Engineer: A helical tryptophan, flanked by hydrophobic side chains, marks this site on a Streptomyces DUF397 domain-containing protein.

The target is: MSTPGRKDDLYAIDLSAAQWRKSRFSSGGNQCVEITDLPGGGVAIRDSKNPAFPALRYTAEEWDAFRKGVRSGEL

The starting 86-residue minibinder is: SLYREVVRYVVKFYEEDGKSLLKEAEENGLIDSLIAVLDLFLERFLKKYPPKSSEYEDEYPNYAFDIFLKMMASPKMRREYKKLAQ

The predicted pose of the binder on its target:
Amino acid sequence: MSTPGRKDDLYAIDLSAAQWRKSRFSSGGNQCVEITDLPGGGVAIRDSKNPAFPALRYTAEEWDAFRKGVRSGEL
Amino acid sequence: SLYREVVRYVVKFYEEDGKSLLKEAEENGLIDSLIAVLDLFLERFLKKYPPKSSEYEDEYPNYAFDIFLKMMASPKMRREYKKLAQ
Repeated sequence: MSTPGRKDDLYAIDLSAAQWRKSRFSSGGNQCVEITDLPGGGVAIRDSKNPAFPALRYTAEEWDAFRKGVRSGEL
Repeated sequence: SLYREVVRYVVKFYEEDGKSLLKEAEENGLIDSLIAVLDLFLERFLKKYPPKSSEYEDEYPNYAFDIFLKMMASPKMRREYKKLAQ
């Protein structure tokens, strides 16, 4: 099974109606990073205070590997 | 090069601040804690590389997040990026 172009497919997804979430640890006036779920289990990450930077998109495999790395304490 | 400066920044952030922040996120087990770590990383990164600088204003946050996520996910990637940071 090939994975070339799977990252590119993420950038074709329309996020105009996406439901973005912030950390509840972010203060109400200063939060920057928001995350939304993508089809297939990936995520998009954006900086709401800097619209010149487009949202970053990660596959489910990338995001899961990140979460597992943090969760394992192997940092 | 500018890419190498981004790598150096991410490695330094990981070594000096990131490990402890990510350990706190792991101990709490909350996605909110992961978002907060990314928020702090981005805030500090953009102070170093402000938007609309004369460099690559659109590319640096992408590279920085990609490198940071890869380093968190893989000891192999941490070793490779630390070599590049030297």

Analyst: Every structure and outcome here is computed, with no experimental confirmation. Each mutant adds swaps to the best binder so far, the template.

Engineer: Binder G29, in a loop, has no steady contact, while P61 in helix 3 rests on target F53. Is predicted binding impaired by G29E/P61I?

Analyst: Yes, impaired. The mutant cannot be placed reliably, so contacts offer no explanation.

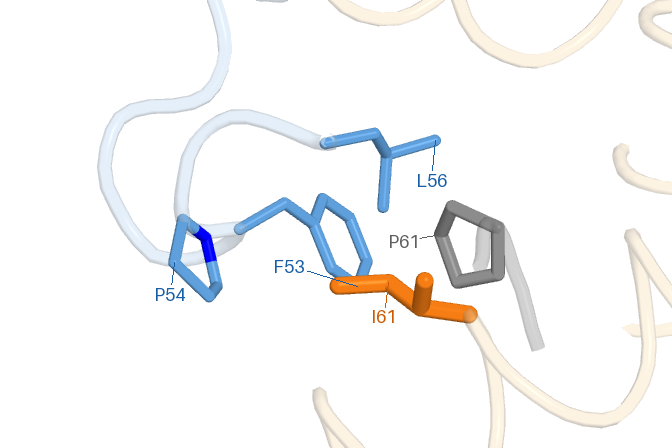
P61I overlaid near target F53, P54 and L56, with the old side chain gray, the new orange and target residues blue. Each close-up shows one of several predicted models, with close polar atoms joined by dashes; the text follows the consensus of the predictions, so the two can differ.

Engineer: Binder K19 in helix 1 touches target L75, and D66 in helix 3 hydrogen-bonds to target Y58. Does K19L/D66R leave predicted affinity intact?

Analyst: No, it drops, and the pose is uncertain. Arginine cannot replace aspartate as a hydrogen-bond acceptor, which may contribute.

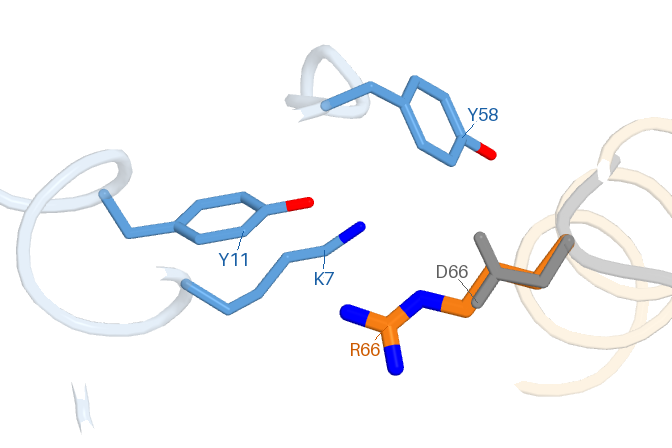
D66R overlaid near target K7, Y11 and Y58.

Engineer: Binder loop residue D32 contacts target S23 and F25 and salt-bridges R24; L42 in helix 2 meets target V33 and D47. Should D32Y/L42K be avoided?

Analyst: Yes, predicted binding drops. No dependable pose emerges; losing a charge pair and putting lysine against valine could both cost.

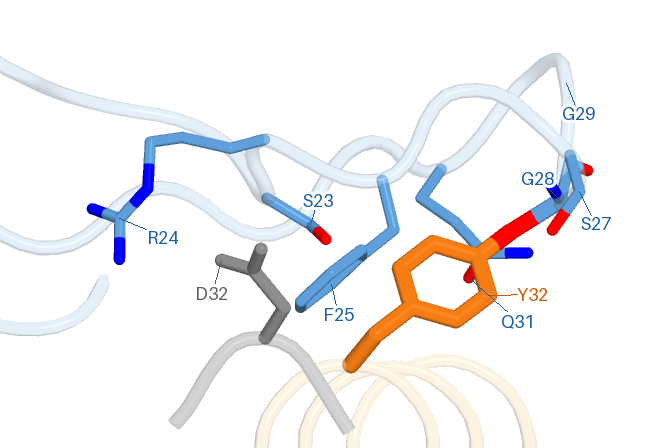
D32Y near target S23, R24 and F25.

Engineer: Binder S33 in the loop grazes target F25. In helix 3, D58 grazes target A52, and L69 sits on target Y58 and F66. After S33D/D58Y/L69M, is the binder expected to bind more or less avidly?

Analyst: Far more avidly, the prediction suggests, and this becomes the template. D33 hydrogen-bonds to target S23, binder Y58 brushes target F53, and M69 additionally reaches target I45 and W63. A polar anchor and flexible hydrophobic filling may both help, though no swap is isolated.

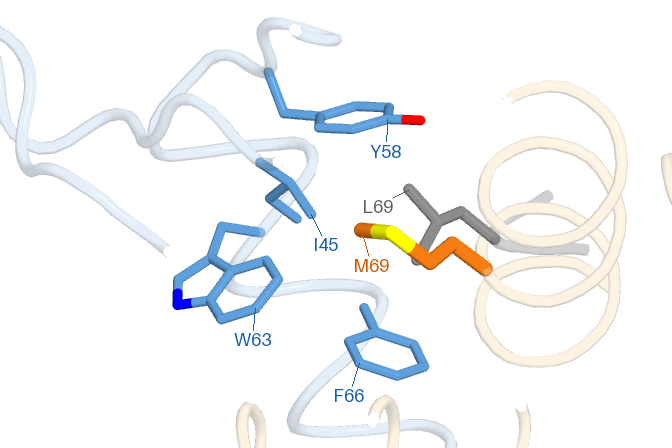
L69M among target I45, Y58, W63 and F66.

Engineer: Binder loop residue I31 touches target V70, and L34 in helix 2 covers target W63, F66, R67 and V70. Is predicted binding lost with I31Q/L34G?

Analyst: No, it's about preserved, and the template stays. Both new residues only skim the target, so the contacts don't explain this tolerance.

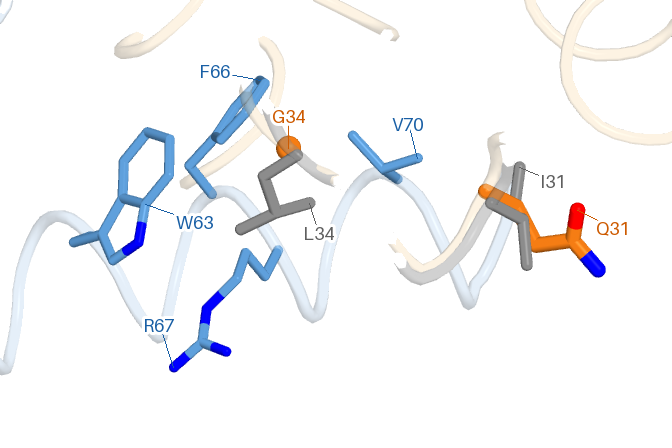
L34G and I31Q beside target W63, F66, R67 and V70.

Engineer: Binder loop residue Y56 has no steady partner; N62 in helix 3 touches target L56 and hydrogen-bonds to target P54's backbone. What's the predicted outcome of Y56D/N62S?

Analyst: A large reduction, with no trustworthy pose. Serine may be too short for that backbone bond.

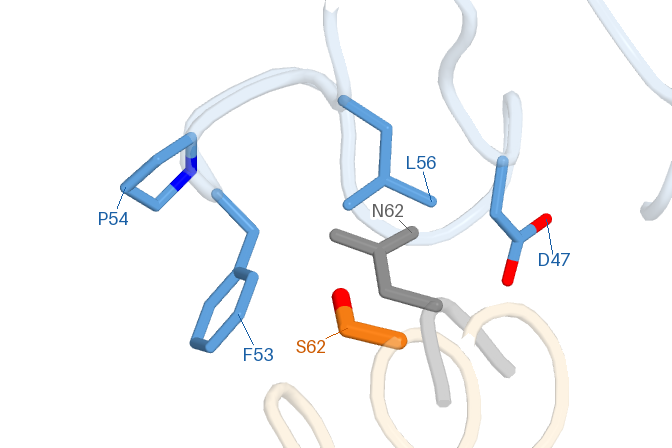
N62S overlaid near target F53, P54 and L56.

Engineer: Binder A36 in helix 2 skims target S23 and F25, and binder Y58 skims target F53. Is modelled binding impaired by A36I/Y58F?

Analyst: Yes, severely, and the placement is unresolved. Isoleucine might crowd the target loop, but such light contacts settle little.

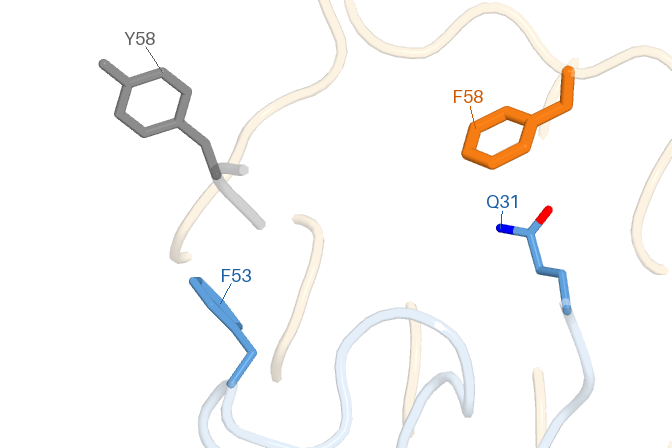
Y58F overlaid near target Q31 and F53.

Engineer: Binder L22 in helix 1 lies against target G73 and L75, and A73 in helix 3 against target A65. Does L22F/A73W leave computed affinity intact?

Analyst: No, it drops sharply. F22 meets target V70 instead, and W73 spreads over target Y58, E62, A65 and F66. The rings may be too bulky to seat well.

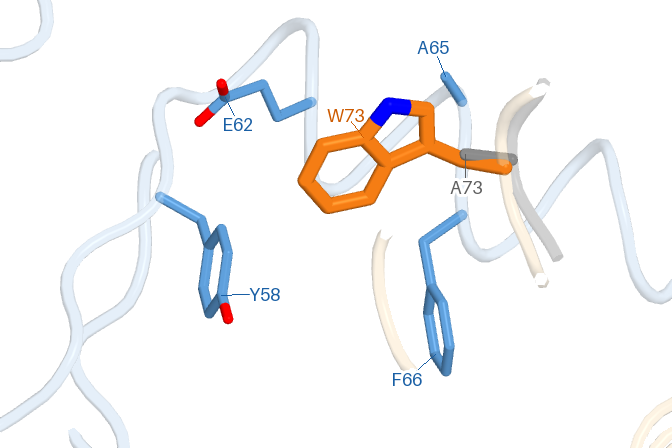
A73W against target Y58, E62, A65 and F66.

Engineer: In binder helix 3, E57 has no lasting contact and Y58 brushes target F53. Should E57L/Y58V be avoided?

Analyst: Yes, predicted binding falls steeply. The pose shifts, with V58 on target N50 and F53 and L57 still unengaged. Branched valine may suit this helix poorly.

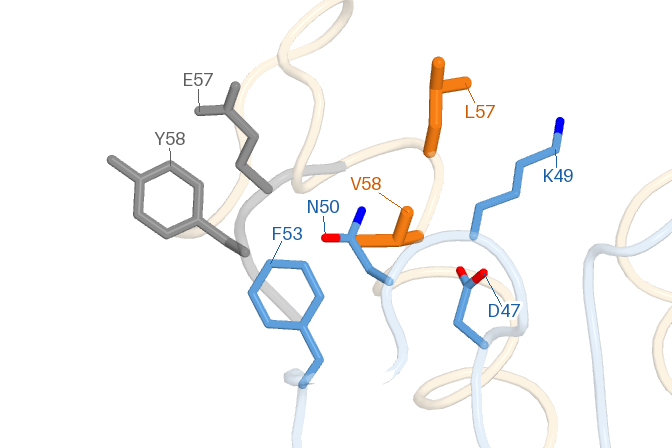
Y58V and E57L near target N50 and F53, with the old binder overlaid on the new pose.

Engineer: Binder D39 in helix 2 touches target C32 and V33, hydrogen-bonding to the latter's backbone; A73 touches target A65. After D39N/A73L, is modelled binding more or less avid?

Analyst: Less avid, it seems. N39 keeps the bond and L73 adds target E62 and F66, but binder M69 leaves target I45. Bulk at 73 may again disturb the seating, or the lost charge may matter.

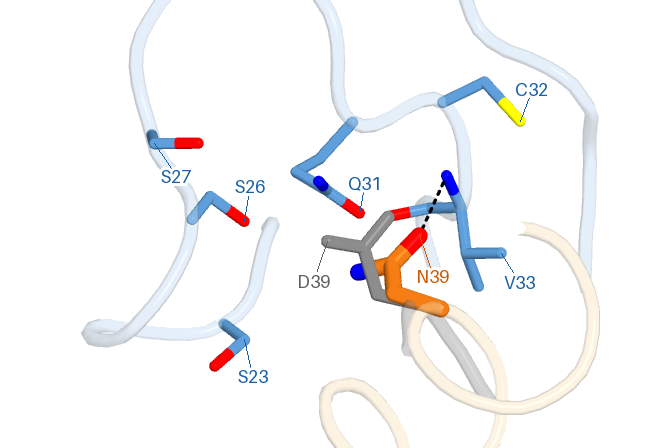
D39N near target Q31, C32 and V33.

Engineer: Binder F65 in helix 3 presses on target V33 and I45, while Y56 has no steady contact. Is predicted binding lost with Y56Q/F65Q?

Analyst: Yes, it declines greatly, leaving no credible pose. Polar glutamine probably suits those hydrophobic strand residues badly.

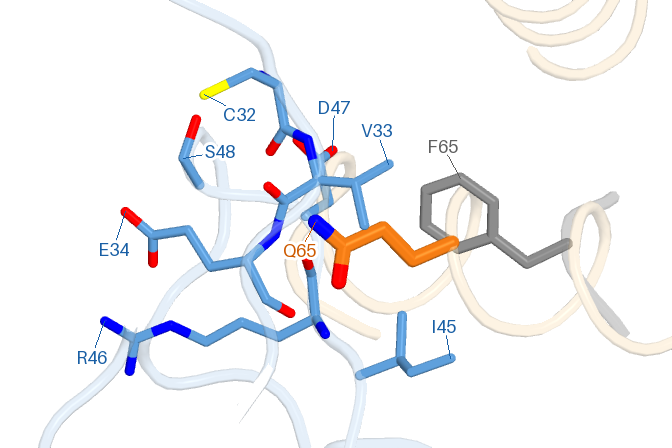
F65Q overlaid near target V33, I45 and D47.

Engineer: Binder I35 in helix 2 contacts target K22, S23, V33 and I35. Binder Y56 remains unengaged, and M72 in helix 3 meets target F66 and V70. What's the computed outcome of I35A/Y56D/M72F?

Analyst: A reduction. F72 adds target L75, D56 stays unengaged, and A35 retains only target I35. The packing lost with alanine may outweigh the ring's gain.

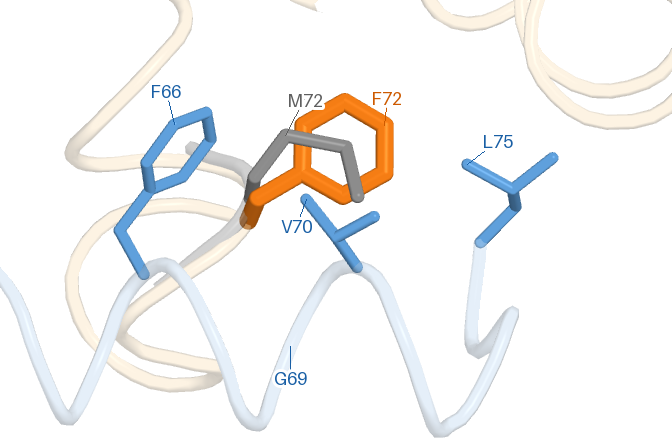
M72F beside target F66, V70 and L75.

Engineer: Binder Y14 in helix 1 leans on target L75, and P61 grazes target D47. Is predicted binding impaired by Y14F/P61K?

Analyst: Not at all; it's enhanced, and this becomes the template. F14 keeps its leucine contact, while K61 forms a salt bridge with target D47. That pairing is a plausible cause, though removing the proline or hydroxyl could also help.

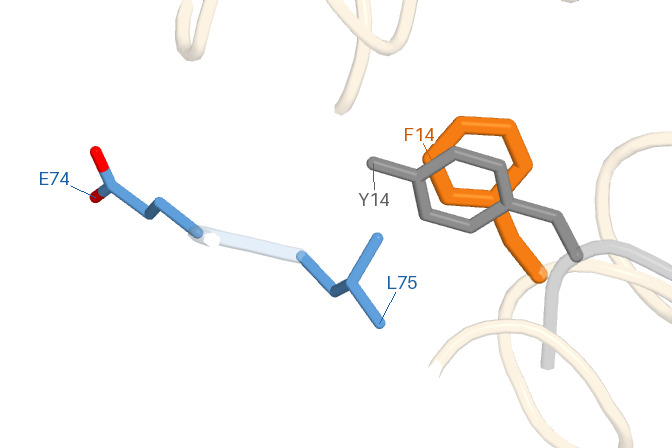
Y14F beside target E74 and L75.

Engineer: Binder Y58 now rests on target N50 and F53, and F65 on target V33 and L56. Does Y58N/F65I leave expected affinity intact?

Analyst: Predicted affinity actually increases, so both swaps join the template. N58 keeps those neighbours and hydrogen-bonds to target N50, while I65 stays on target L56. The amide may match this polar loop better, with isoleucine preserving hydrophobic cover.

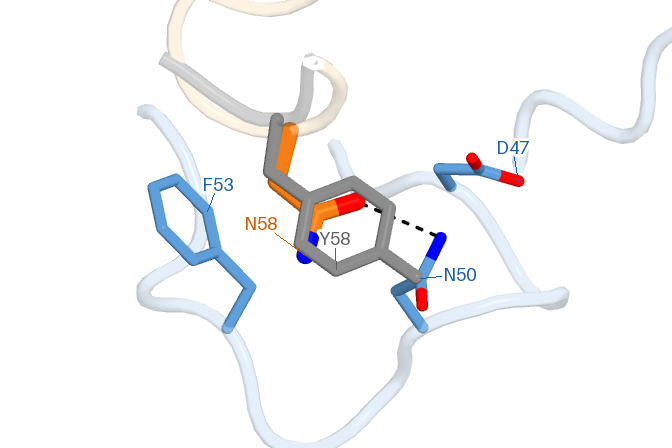
Y58N near target D47, N50 and F53.

Engineer: Binder D33 hydrogen-bonds to target S23, and N58 to target N50. Should D33T/N58Y be avoided?

Analyst: Yes, modelled binding drops heavily. The binder shifts, T33 has no steady contact, and its Y58 keeps only target F53. Losing those hydrogen bonds probably loosens its alignment.

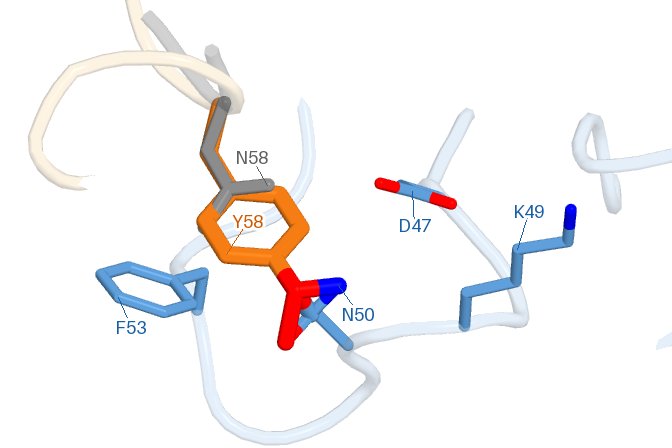
N58Y near target D47, N50 and F53.

Engineer: Binder D33 bonds to target S23, while N62 touches target F53 and L56 and bonds to target P54's backbone. After D33V/N62L, is predicted binding more or less avid?

Analyst: Much less avid, it seems. In a shifted pose, V33 meets target F25 and L62 retains target F53 and L56. Neither side chain can hydrogen-bond, and packing apparently doesn't compensate.

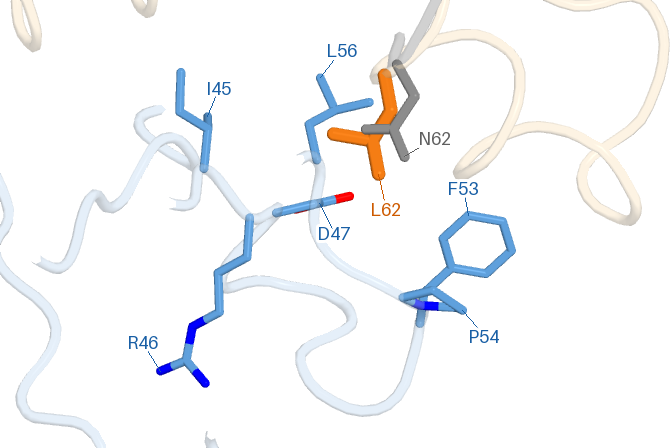
N62L near target F53, P54 and L56.

Engineer: Binder D33 bonds to target S23, L38 in helix 2 nestles against target V33, W63 and F66, and I65 touches target L56. Is computed binding lost with D33T/L38I/I65N?

Analyst: Yes, it declines sharply. I38 keeps the same partners, T33 trades the bond for contact with target F25, and N65 only brushes target I45, L56 and Y58. The swaps at 33 and 65 are the likelier causes.

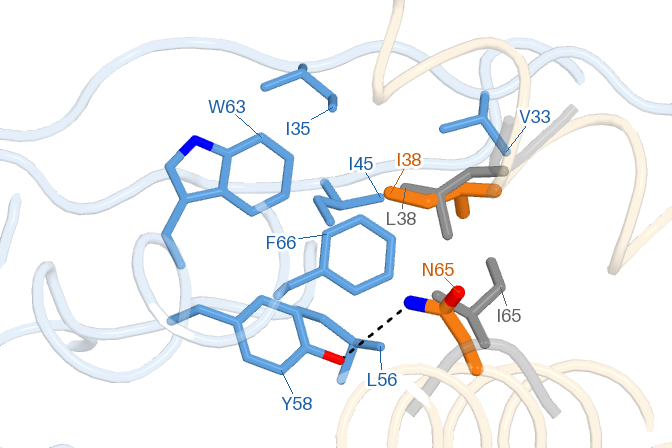
L38I and I65N among target V33, I45, L56, W63 and F66.

Engineer: Which design is best overall?

Analyst: The one carrying Y14F/S33D/D58N/P61K/F65I/L69M, predicted to bind far better than the start.

Its sequence is: SLYREVVRYVVKFFEEDGKSLLKEAEENGLIDDLIAVLDLFLERFLKKYPPKSSEYENEYKNYAIDIFMKMMASPKMRREYKKLAQ

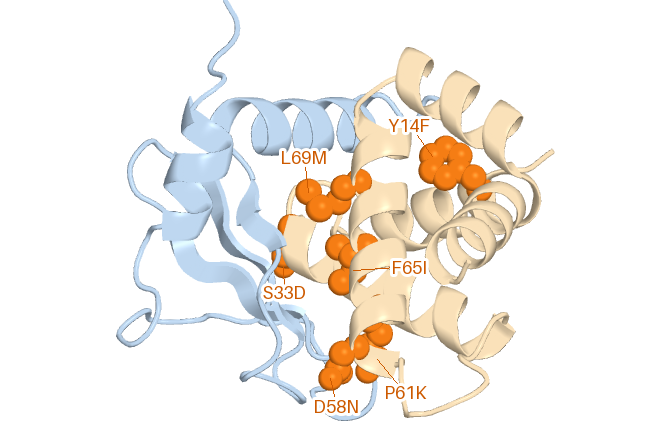
The final complex, with the target pale blue, the binder pale orange and side chains differing from the start as orange spheres.

Engineer: What does this target want from a binder?

Analyst: The predictions favor a hydrophobic centre: binder L38 and M69 against target W63 and F66, M72 alongside, I35 on the strands and a nonpolar residue at 65 on target L56. Around it they favor matched polar partners: binder D33 with target S23, N58 with target N50, K61 with target D47, N62 with target P54's backbone and D66 with target Y58.

Because the swaps come in groups, each preference is an inference. Still, the predictions argue against removing those polar anchors, shrinking binder I35, putting an amide at binder position 65 or adding bulk at binder position 73.